The target is ferrous iron transport protein A from a Bacillota bacterium: MNLLAAFPGKRYIVLKIKDAKVRQQANSLGIGEGEDVYCVARQKGGPVIIGSGGQLVAVGGEVARSIQIAPLRTKRK

The starting binder is a nanobody, numbered sequentially along its chain: QVQLQESGGGLVQPGGSLRLSCAASGSIFSFWRMGWYRQPPGKQREWVATITRTDDIFYADSVKGRFAISRDNAKNTVYLQMNDLKPEDTAVYYCNARYYPFSSWGQGTQVTVSS

Folding the sequences together gives this model.
């Protein structure tokens, strides 16, 4: 799934950012392959508001669509 | 805070195998997300693998099917089994631990894949 499909209140791991330019820009904001993100809010078509490394970051819809993610479980039980 | 120490790096021929270990000390290890990253010569550090506190496992595409991450919470250790090694796997490998807002990195261990 991509970041544009993230649901508020859920955590995700970033699996892949194909475009090198997007990856470099995302890395400067603390968004990288193997990193956790928390979806705070989203608007249809973007932006997606995420928490990463203790910061809130707005990710535009086109960029969000290019970021592959997977959901993370928040608790064991 | 958790302190990390990597071991198991070395020189290996293409097609060979190595197992990296990352021993953690300090805080409660079982609540930490553990990962491996690597920095190839002259390149930026890149993600390799992650094991979550709930034992979900994720890999970068470049290592899928060749590398296996695991953890032993009783030993406070995470492992990276590297098989079918290629010259492009040559890098300094770093262990990473995360428990928001805390993050810790090891010093790194060199892996060189060369004939």
């Amino acid at each position: 799934m991509n970041l544009l499909a993230a649901f508020p209140g859920k955590r995700y791991i970033v699996l892949k950012i194909k475009d090198a330019k997007v990856r470099q820009q995302a890395n400067s904001l603390g968004i990288g392959e193997g990193e956790d993100v928390y979806c705070v809010a989203r608007q249809k078509g973007g932006p997606v508001i995420i928490g990463s490394g203790g910061q809130l970051v707005a990710v535009g819809g086109e960029v969000a669509r290019s970021i592959q993610i997977a959901p993370l479980r928040t608790k064991r039980k | 805070q958790v302190q990390l120490q990597e071991s198991g790096g070395g020189l290996v021929q293409p097609g060979g195998s190595l197992r990296l270990s990352c021993a953690a000390s300090g805080s409660i290890f079982s609540f930490w997300r553990m990962g491996w990253y690597r920095q190839p010569p002259g390149k930026q550090r890149e993600w390799v693998a992650t094991i979550t506190r709930t034992d979900d496992i994720f890999y970068a595409d470049s290592v899928k099917g060749r590398f296996a991450i695991s953890r032993d919470n009783a030993k406070n250790t995470v492992y990276l089994q590297m098989n079918d090694l290629k010259p492009e796997d040559t890098a300094v490998y770093y262990c990473n631990a995360r428990y928001y807002p805390f993050s810790s990195w090891g010093q790194g261990t060199q892996v060189t894949v060369s004939s």

All structures and outcomes here are a model's predictions, and none has been measured.

## Mutant 1: positions 53 and 98

The swaps are R to G at position 53 (CDR2) and R to E at position 98 (CDR3). R53 hydrogen-bonds with target T74 and R76, and R98 forms a salt bridge with target E35. Predicted binding is greatly reduced, with no reliable pose. E98 plausibly repels E35, though either swap could be responsible.

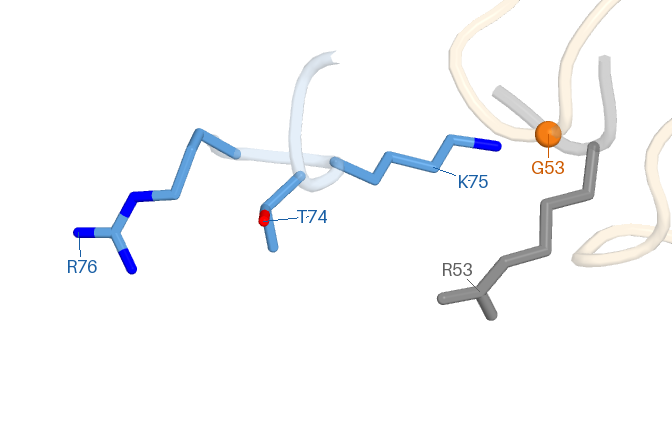
R to G at position 53 near target T74, K75 and R76, with old side chains gray, new ones orange and target residues blue. Only one of the repeated predictions is pictured each time, with dashes for its possible hydrogen bonds; some don't hold up in repeat predictions, and the text doesn't count them.

## Mutant 2: positions 33 and 52

R to N at position 33 (CDR1) joins T to W at position 52 (CDR2). R33 pairs with target D36 and hydrogen-bonds to G34's backbone, while T52 grazes target L72. The predicted loss is large, and the model cannot settle on a pose. Asparagine lacks the charge, and tryptophan may not fit.

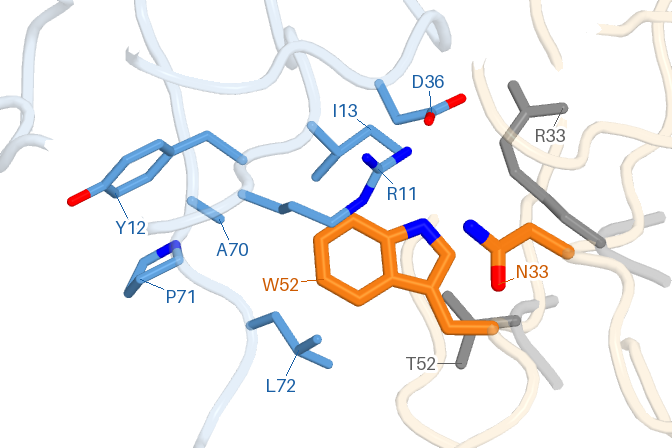
The swaps at 33 and 52, with target R11, I13, D36 and L72.

## Mutant 3: positions 50 and 56

CDR2 takes T to V at position 50 and D to Y at position 56. T50 rests on target I13, and D56 pairs with target R73. By the model, the mutant is far less likely to bind, and its placement is uncertain. Losing the hydroxyl or trading an acid for a ring could each matter.

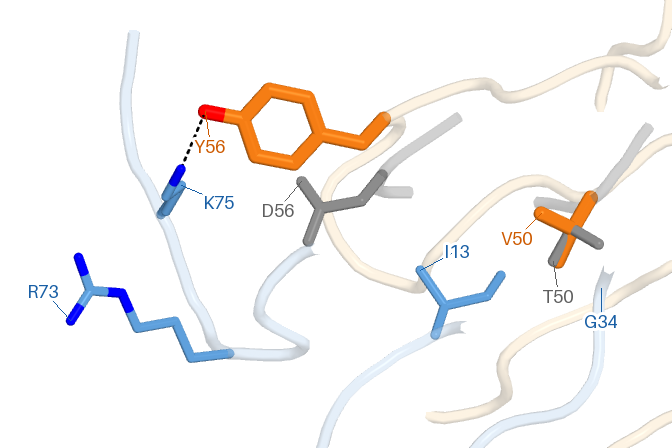
The swaps at 50 and 56, with target I13, G34 and R73.

## Mutant 4: positions 54 and 58

Next come T to G at position 54 and F to L at position 58, both in CDR2. T54 lies against target R73, K75 and R76, and F58 covers target I13, L15, A70 and L72. Predicted binding falls sharply, leaving no trustworthy pose. Leucine may underfill that hydrophobic patch, and glycine may loosen the loop.

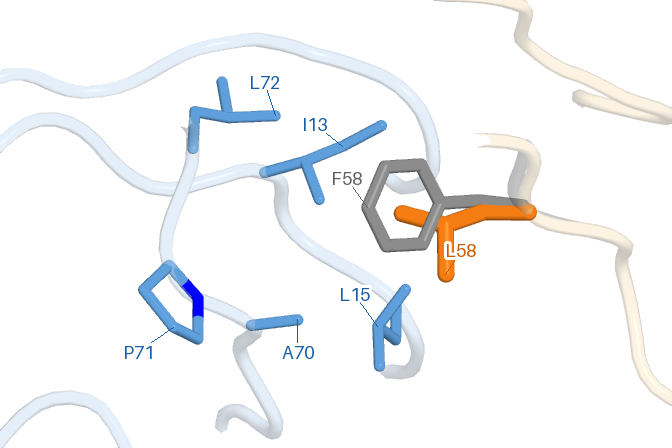
F to L at position 58, overlaid on the earlier pose, with target I13, L15, A70 and L72.

## Mutant 5: positions 33 and 58

R to L at position 33 and F to S at position 58 replace the partners of target D36 and the hydrophobic patch. A large predicted loss follows, without a dependable pose. Leucine cannot form a salt bridge, and serine offers little nonpolar surface.

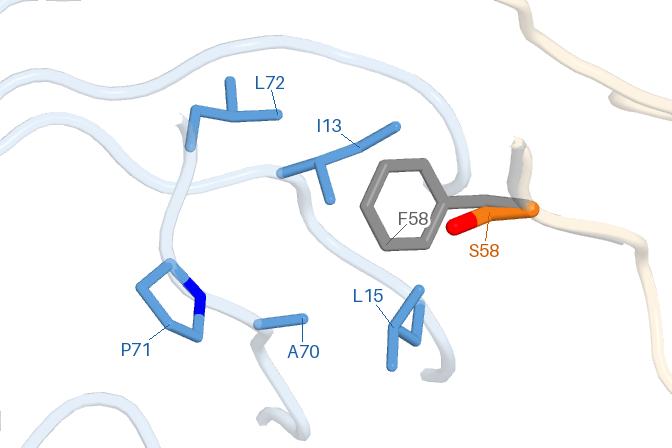
F to S at position 58, overlaid on the earlier pose, with target I13, L15 and L72.

## Mutant 6: positions 50 and 98

T to F at position 50 and R to Y at position 98 alter the residues touching target I13 and E35. Predicted binding is much reduced, and the pose is unresolved. Crowding at I13 and the missing positive charge are both plausible causes.

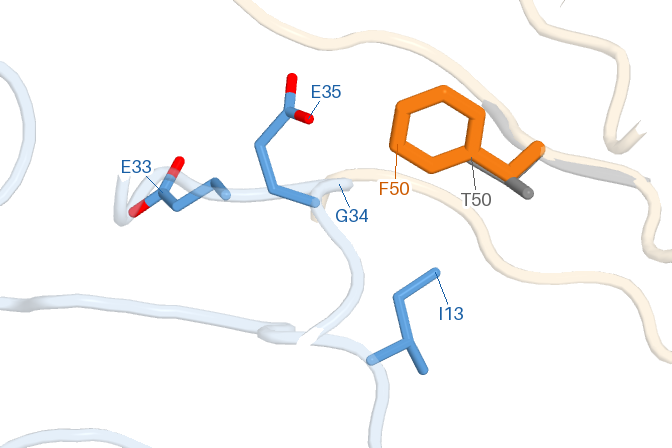
T to F at position 50, overlaid on the earlier pose, with target I13, G34 and E35.

## Mutant 7: positions 31 and 53

F to L at position 31 (CDR1), which has no stable target contact, accompanies R to D at position 53, which touches target T74 and R76. Predicted binding is essentially unchanged. L31 stays free, and D53 rests on target K75. R53 thus looks dispensable, which points suspicion in mutant 1 toward position 98.

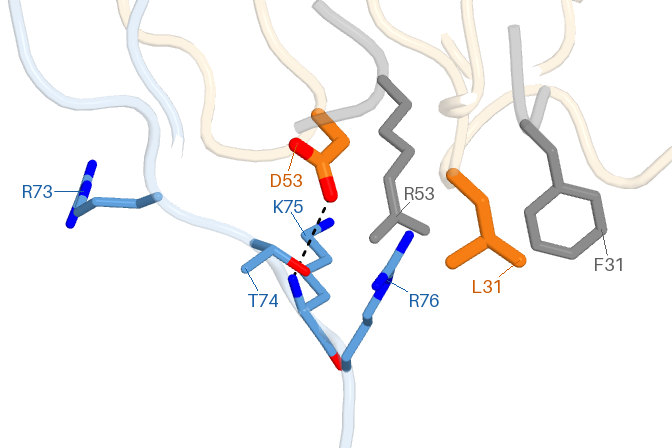
The swaps at 31 and 53, with target R73 through R76.

## Mutant 8: positions 53 and 54

The swaps are R to H at position 53 and T to V at position 54, where the old residues line target R73 through R76. The result is a predicted gain, making this the best design so far. H53 only brushes target R73 and T74, while V54 packs against R73 and K75. Less positive charge beside this basic stretch may help, as may valine against the side chains' nonpolar stems.

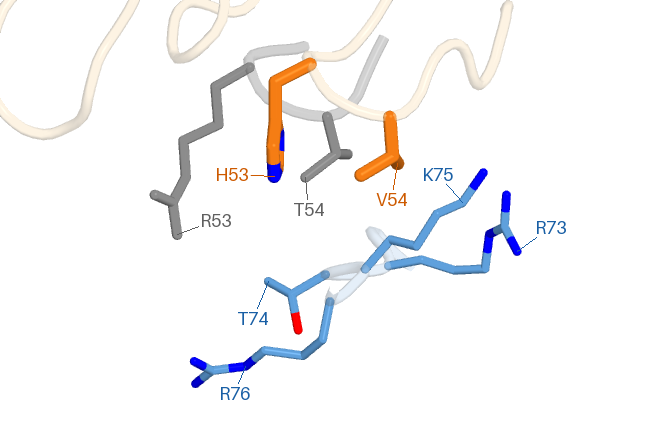
The swaps at 53 and 54, with target R73 through R76.

## Mutant 9: positions 33 and 52

On this new base, R to K at position 33 and T to S at position 52 change the contacts with target D36 and L72. Predicted binding holds level, and neither swap is kept. K33 preserves the salt bridge, while S52 makes no lasting contact. Beside the asparagine and leucine results, this suggests that charge matters at 33.

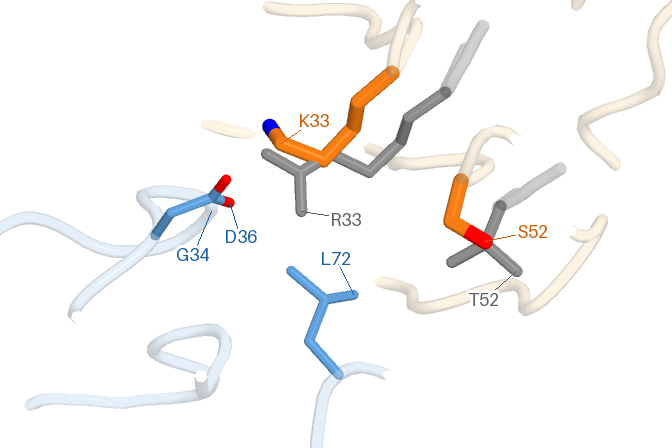
The swaps at 33 and 52, with target G34, D36 and L72.

## Mutant 10: positions 53 and 100

H to D at position 53 comes with Y to W at position 100 (CDR3). H53 skims target R73 and T74, and Y100 has no consistent partner. The mutant is about as likely to bind, by the model, and is set aside. D53 hydrogen-bonds to target T74 and K75, and W100's backbone to R76, so extra bonds need not bring a predicted gain.

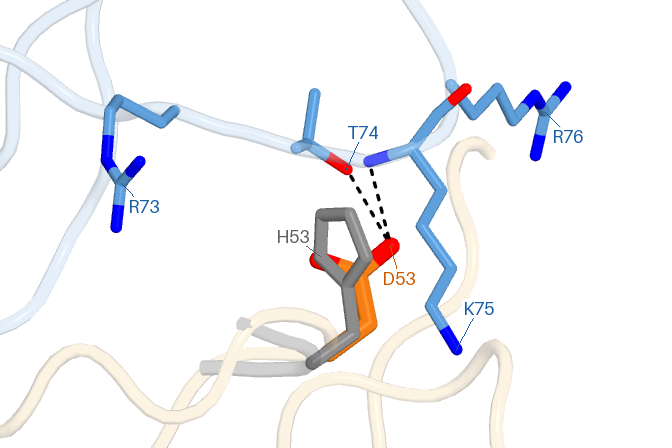
H to D at position 53, with target R73 through R76.

## Mutant 11: positions 58 and 98

F to D at position 58 and R to G at position 98 replace the ring on the target's hydrophobic patch and the partner of its E35. Predicted binding drops steeply, with no credible pose. Burying an acid is probably costly, and glycine cannot pair with E35.

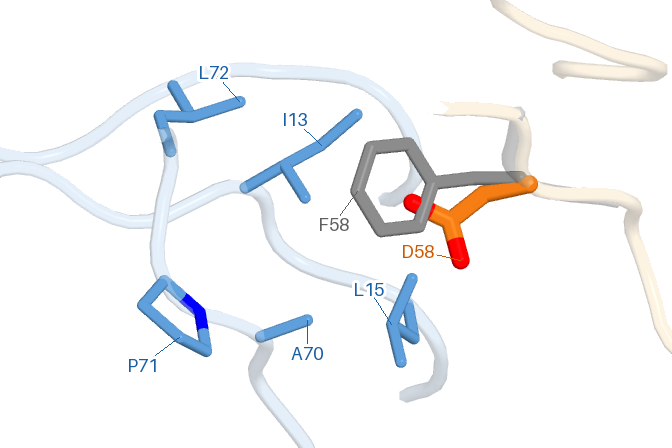
F to D at position 58, overlaid on the earlier pose, with target I13, L15 and L72.

## Mutant 12: positions 52 and 56

T to S at position 52, beside target L72, joins D to Q at position 56, which pairs with target R73. Predicted binding is about the same, so mutant 8 stays. S52 lacks a steady contact. Q56 packs on target L72 and R73 and hydrogen-bonds to the P71 and R73 backbone, perhaps offsetting the lost salt bridge.

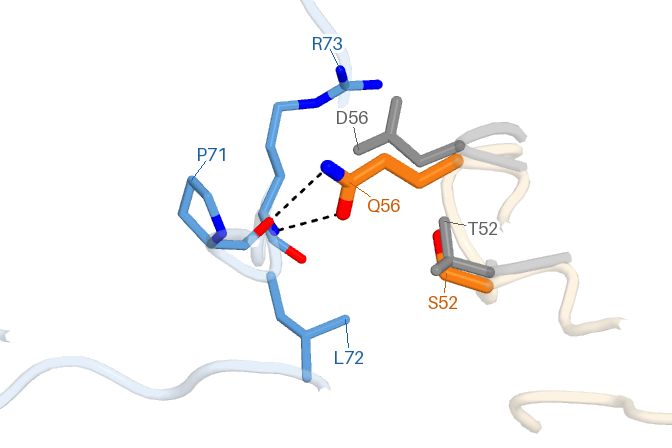
The swaps at 52 and 56, with target P71, L72 and R73.

## Mutant 13: positions 58 and 100

The swaps are F to I at position 58, on the target's hydrophobic patch, and Y to D at position 100, which has no steady partner. Predicted binding is reduced. Of the patch, I58 reaches only I13. D100 hydrogen-bonds to the backbone of target G53 and G54, which apparently does not repay the lost packing.

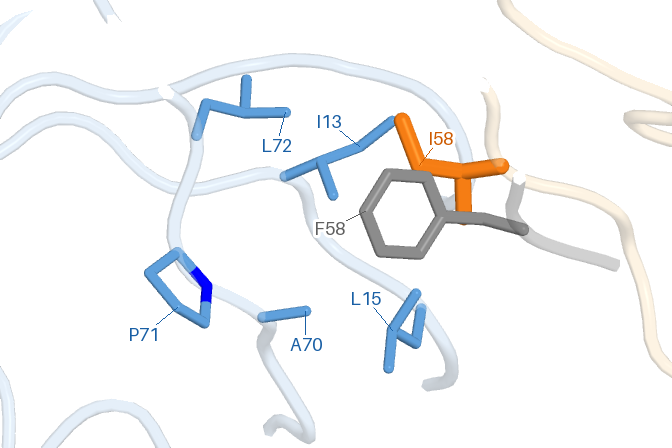
F to I at position 58, with target I13, L15, A70 and L72.

## Mutant 14: positions 52 and 98

T to D at position 52 and R to L at position 98 affect contacts with target L72 and E35. The model predicts a large loss and finds no convincing pose. Every replacement for R98 has removed its positive charge and fared badly, although always alongside another swap.

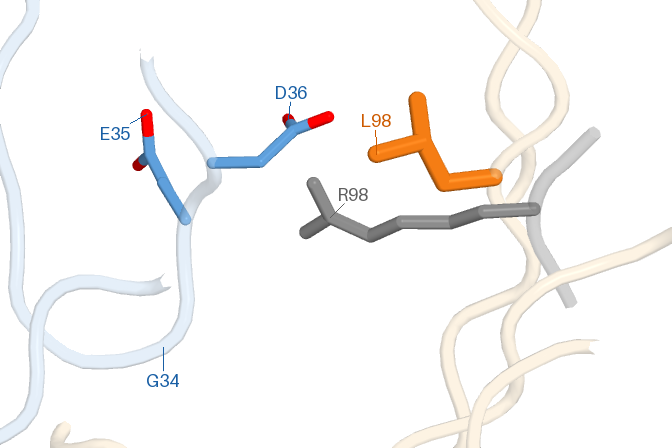
R to L at position 98, with target G34, E35 and D36.

## Mutant 15: positions 54 and 58

V to D at position 54 replaces a residue packed on target R73 and K75, and F to W at position 58 enlarges the ring on the hydrophobic patch. Predicted binding is strongly reduced. W58 touches the same residues as F58, while D54 trades valine's packing for target R76 and a backbone bond to R73. The contacts do not explain so large a drop.

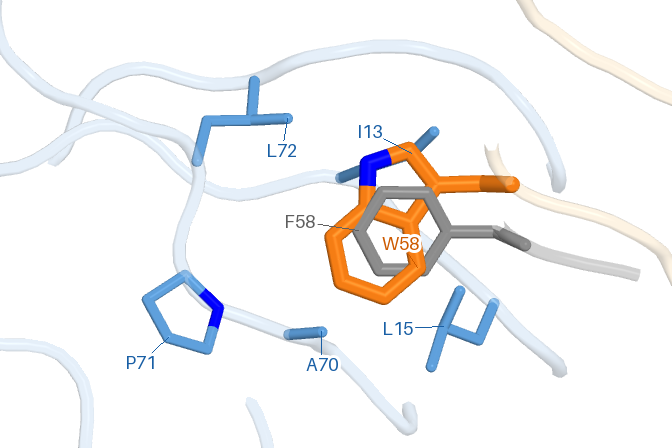
F to W at position 58, with target I13, L15, A70 and L72.

## Mutant 16: positions 52 and 58

T to I at position 52 and F to Y at position 58 change residues that both meet target L72. The mutant is much less likely to bind, by the model. The pose shifts: I52 presses on L72, Y58 leaves target L15 and A70 and hydrogen-bonds to R73's backbone, and binder D56 loses its salt bridge. Either larger side chain could be displacing the binder.

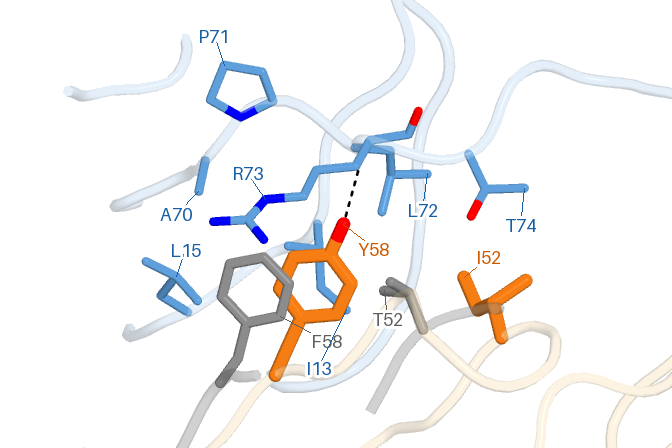
The swaps at 52 and 58, with target I13, L15, L72 and R73.

## Mutant 17: positions 32 and 53

W to L at position 32 (CDR1), which has no stable target contact, accompanies H to D at position 53, which grazes target R73 and T74. Predicted binding is improved, and this becomes the best design so far. D53 packs on target T74 and K75 and hydrogen-bonds to K75's backbone. L32 stays free, but binder S30 and F31 now reach K75. Since earlier D53 mutants were neutral, leucine may help by letting CDR1 resettle.

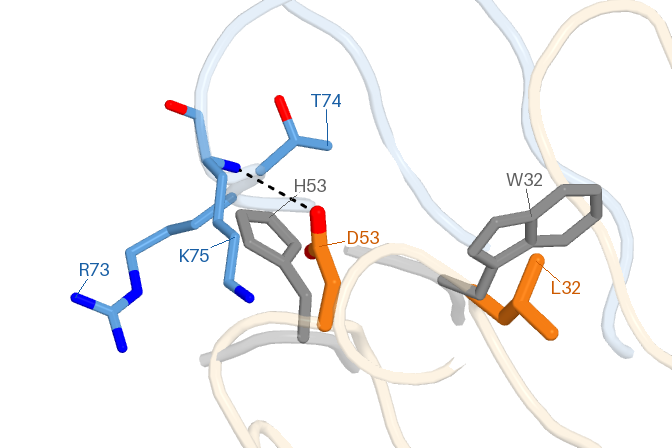
The swaps at 32 and 53, with target R73, T74 and K75.

## Mutant 18: positions 56 and 100

D to Q at position 56, the partner of target R73, joins Y to W at position 100, which has no regular contact. The outcome is a predicted loss. Q56 again engages target P71, L72 and R73, and W100 finds no partner, while binder F31, D53 and V54 lose contacts with target T74 or K75. Both swaps appeared in neutral mutants earlier, so their effects may depend on context.

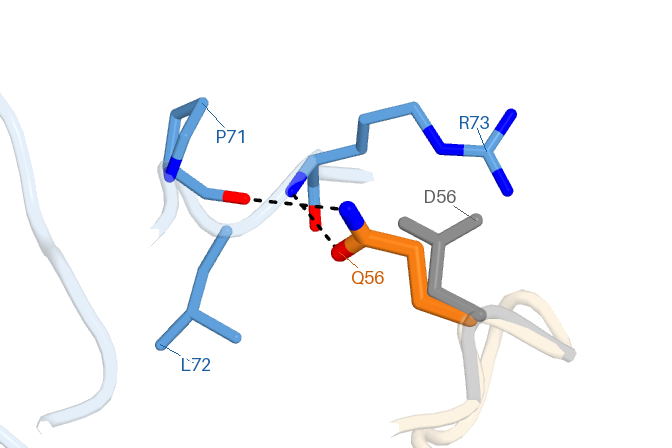
D to Q at position 56, with target P71, L72 and R73.

## Mutant 19: positions 29 and 52

The swaps are F to S at position 29 (CDR1), without a steady target contact, and T to S at position 52, which brushes target L72 and R73. The model predicts a gain, and both are kept. S52 hydrogen-bonds to target R73's backbone, and S29 grazes K75. Binder L32 now packs on target R11, D36 and T74, as S30 and F31 release K75. S52 brought no predicted gain earlier, so a rearranged CDR1 may contribute.

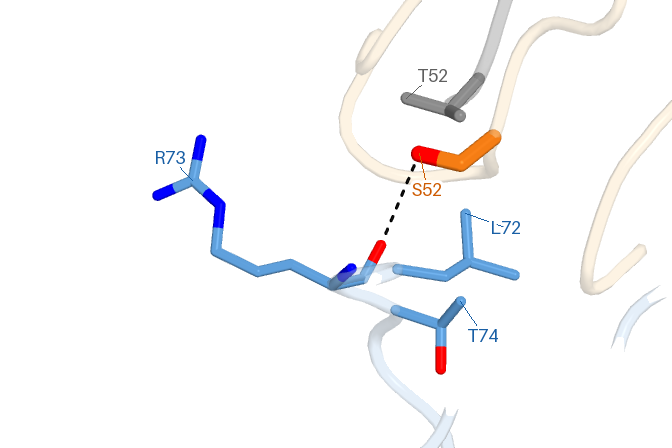
T to S at position 52, with target L72, R73 and T74.

## What the predictions favor

Mutant 19 is the best overall, with a confidently modelled interface and far better predicted binding than the start. It carries S29, L32, S52, D53 and V54.

Its sequence is: QVQLQESGGGLVQPGGSLRLSCAASGSISSFLRMGWYRQPPGKQREWVATISDVDDIFYADSVKGRFAISRDNAKNTVYLQMNDLKPEDTAVYYCNARYYPFSSWGQGTQVTVSS

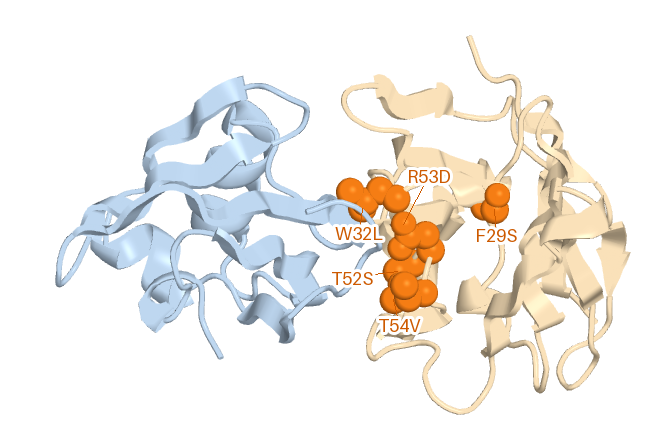
The final complex, target pale blue and binder pale orange, with changed side chains as orange spheres.

Because every mutant carries paired swaps, preferences at single positions are inferences. The predictions favor positive charge at binder positions 33 and 98 against target E35 and D36, with lysine tolerated at 33. They favor phenylalanine at 58 over target I13, L15, A70 and L72, and threonine at 50 beside I13. In the framework, W47 on target L15, Y37 at G34 and D61 paired with K16 also contribute contacts but were never varied.

Along the target's basic stretch from R73 to R76, the model favors serine at 52, aspartate at 53 and 56, and valine at 54, with leucine at 32 packing nearby and serine at 29. It disfavors removing the charge at 33 or 98, adding bulk at 50 or 52, and replacing F58, even with another aromatic ring.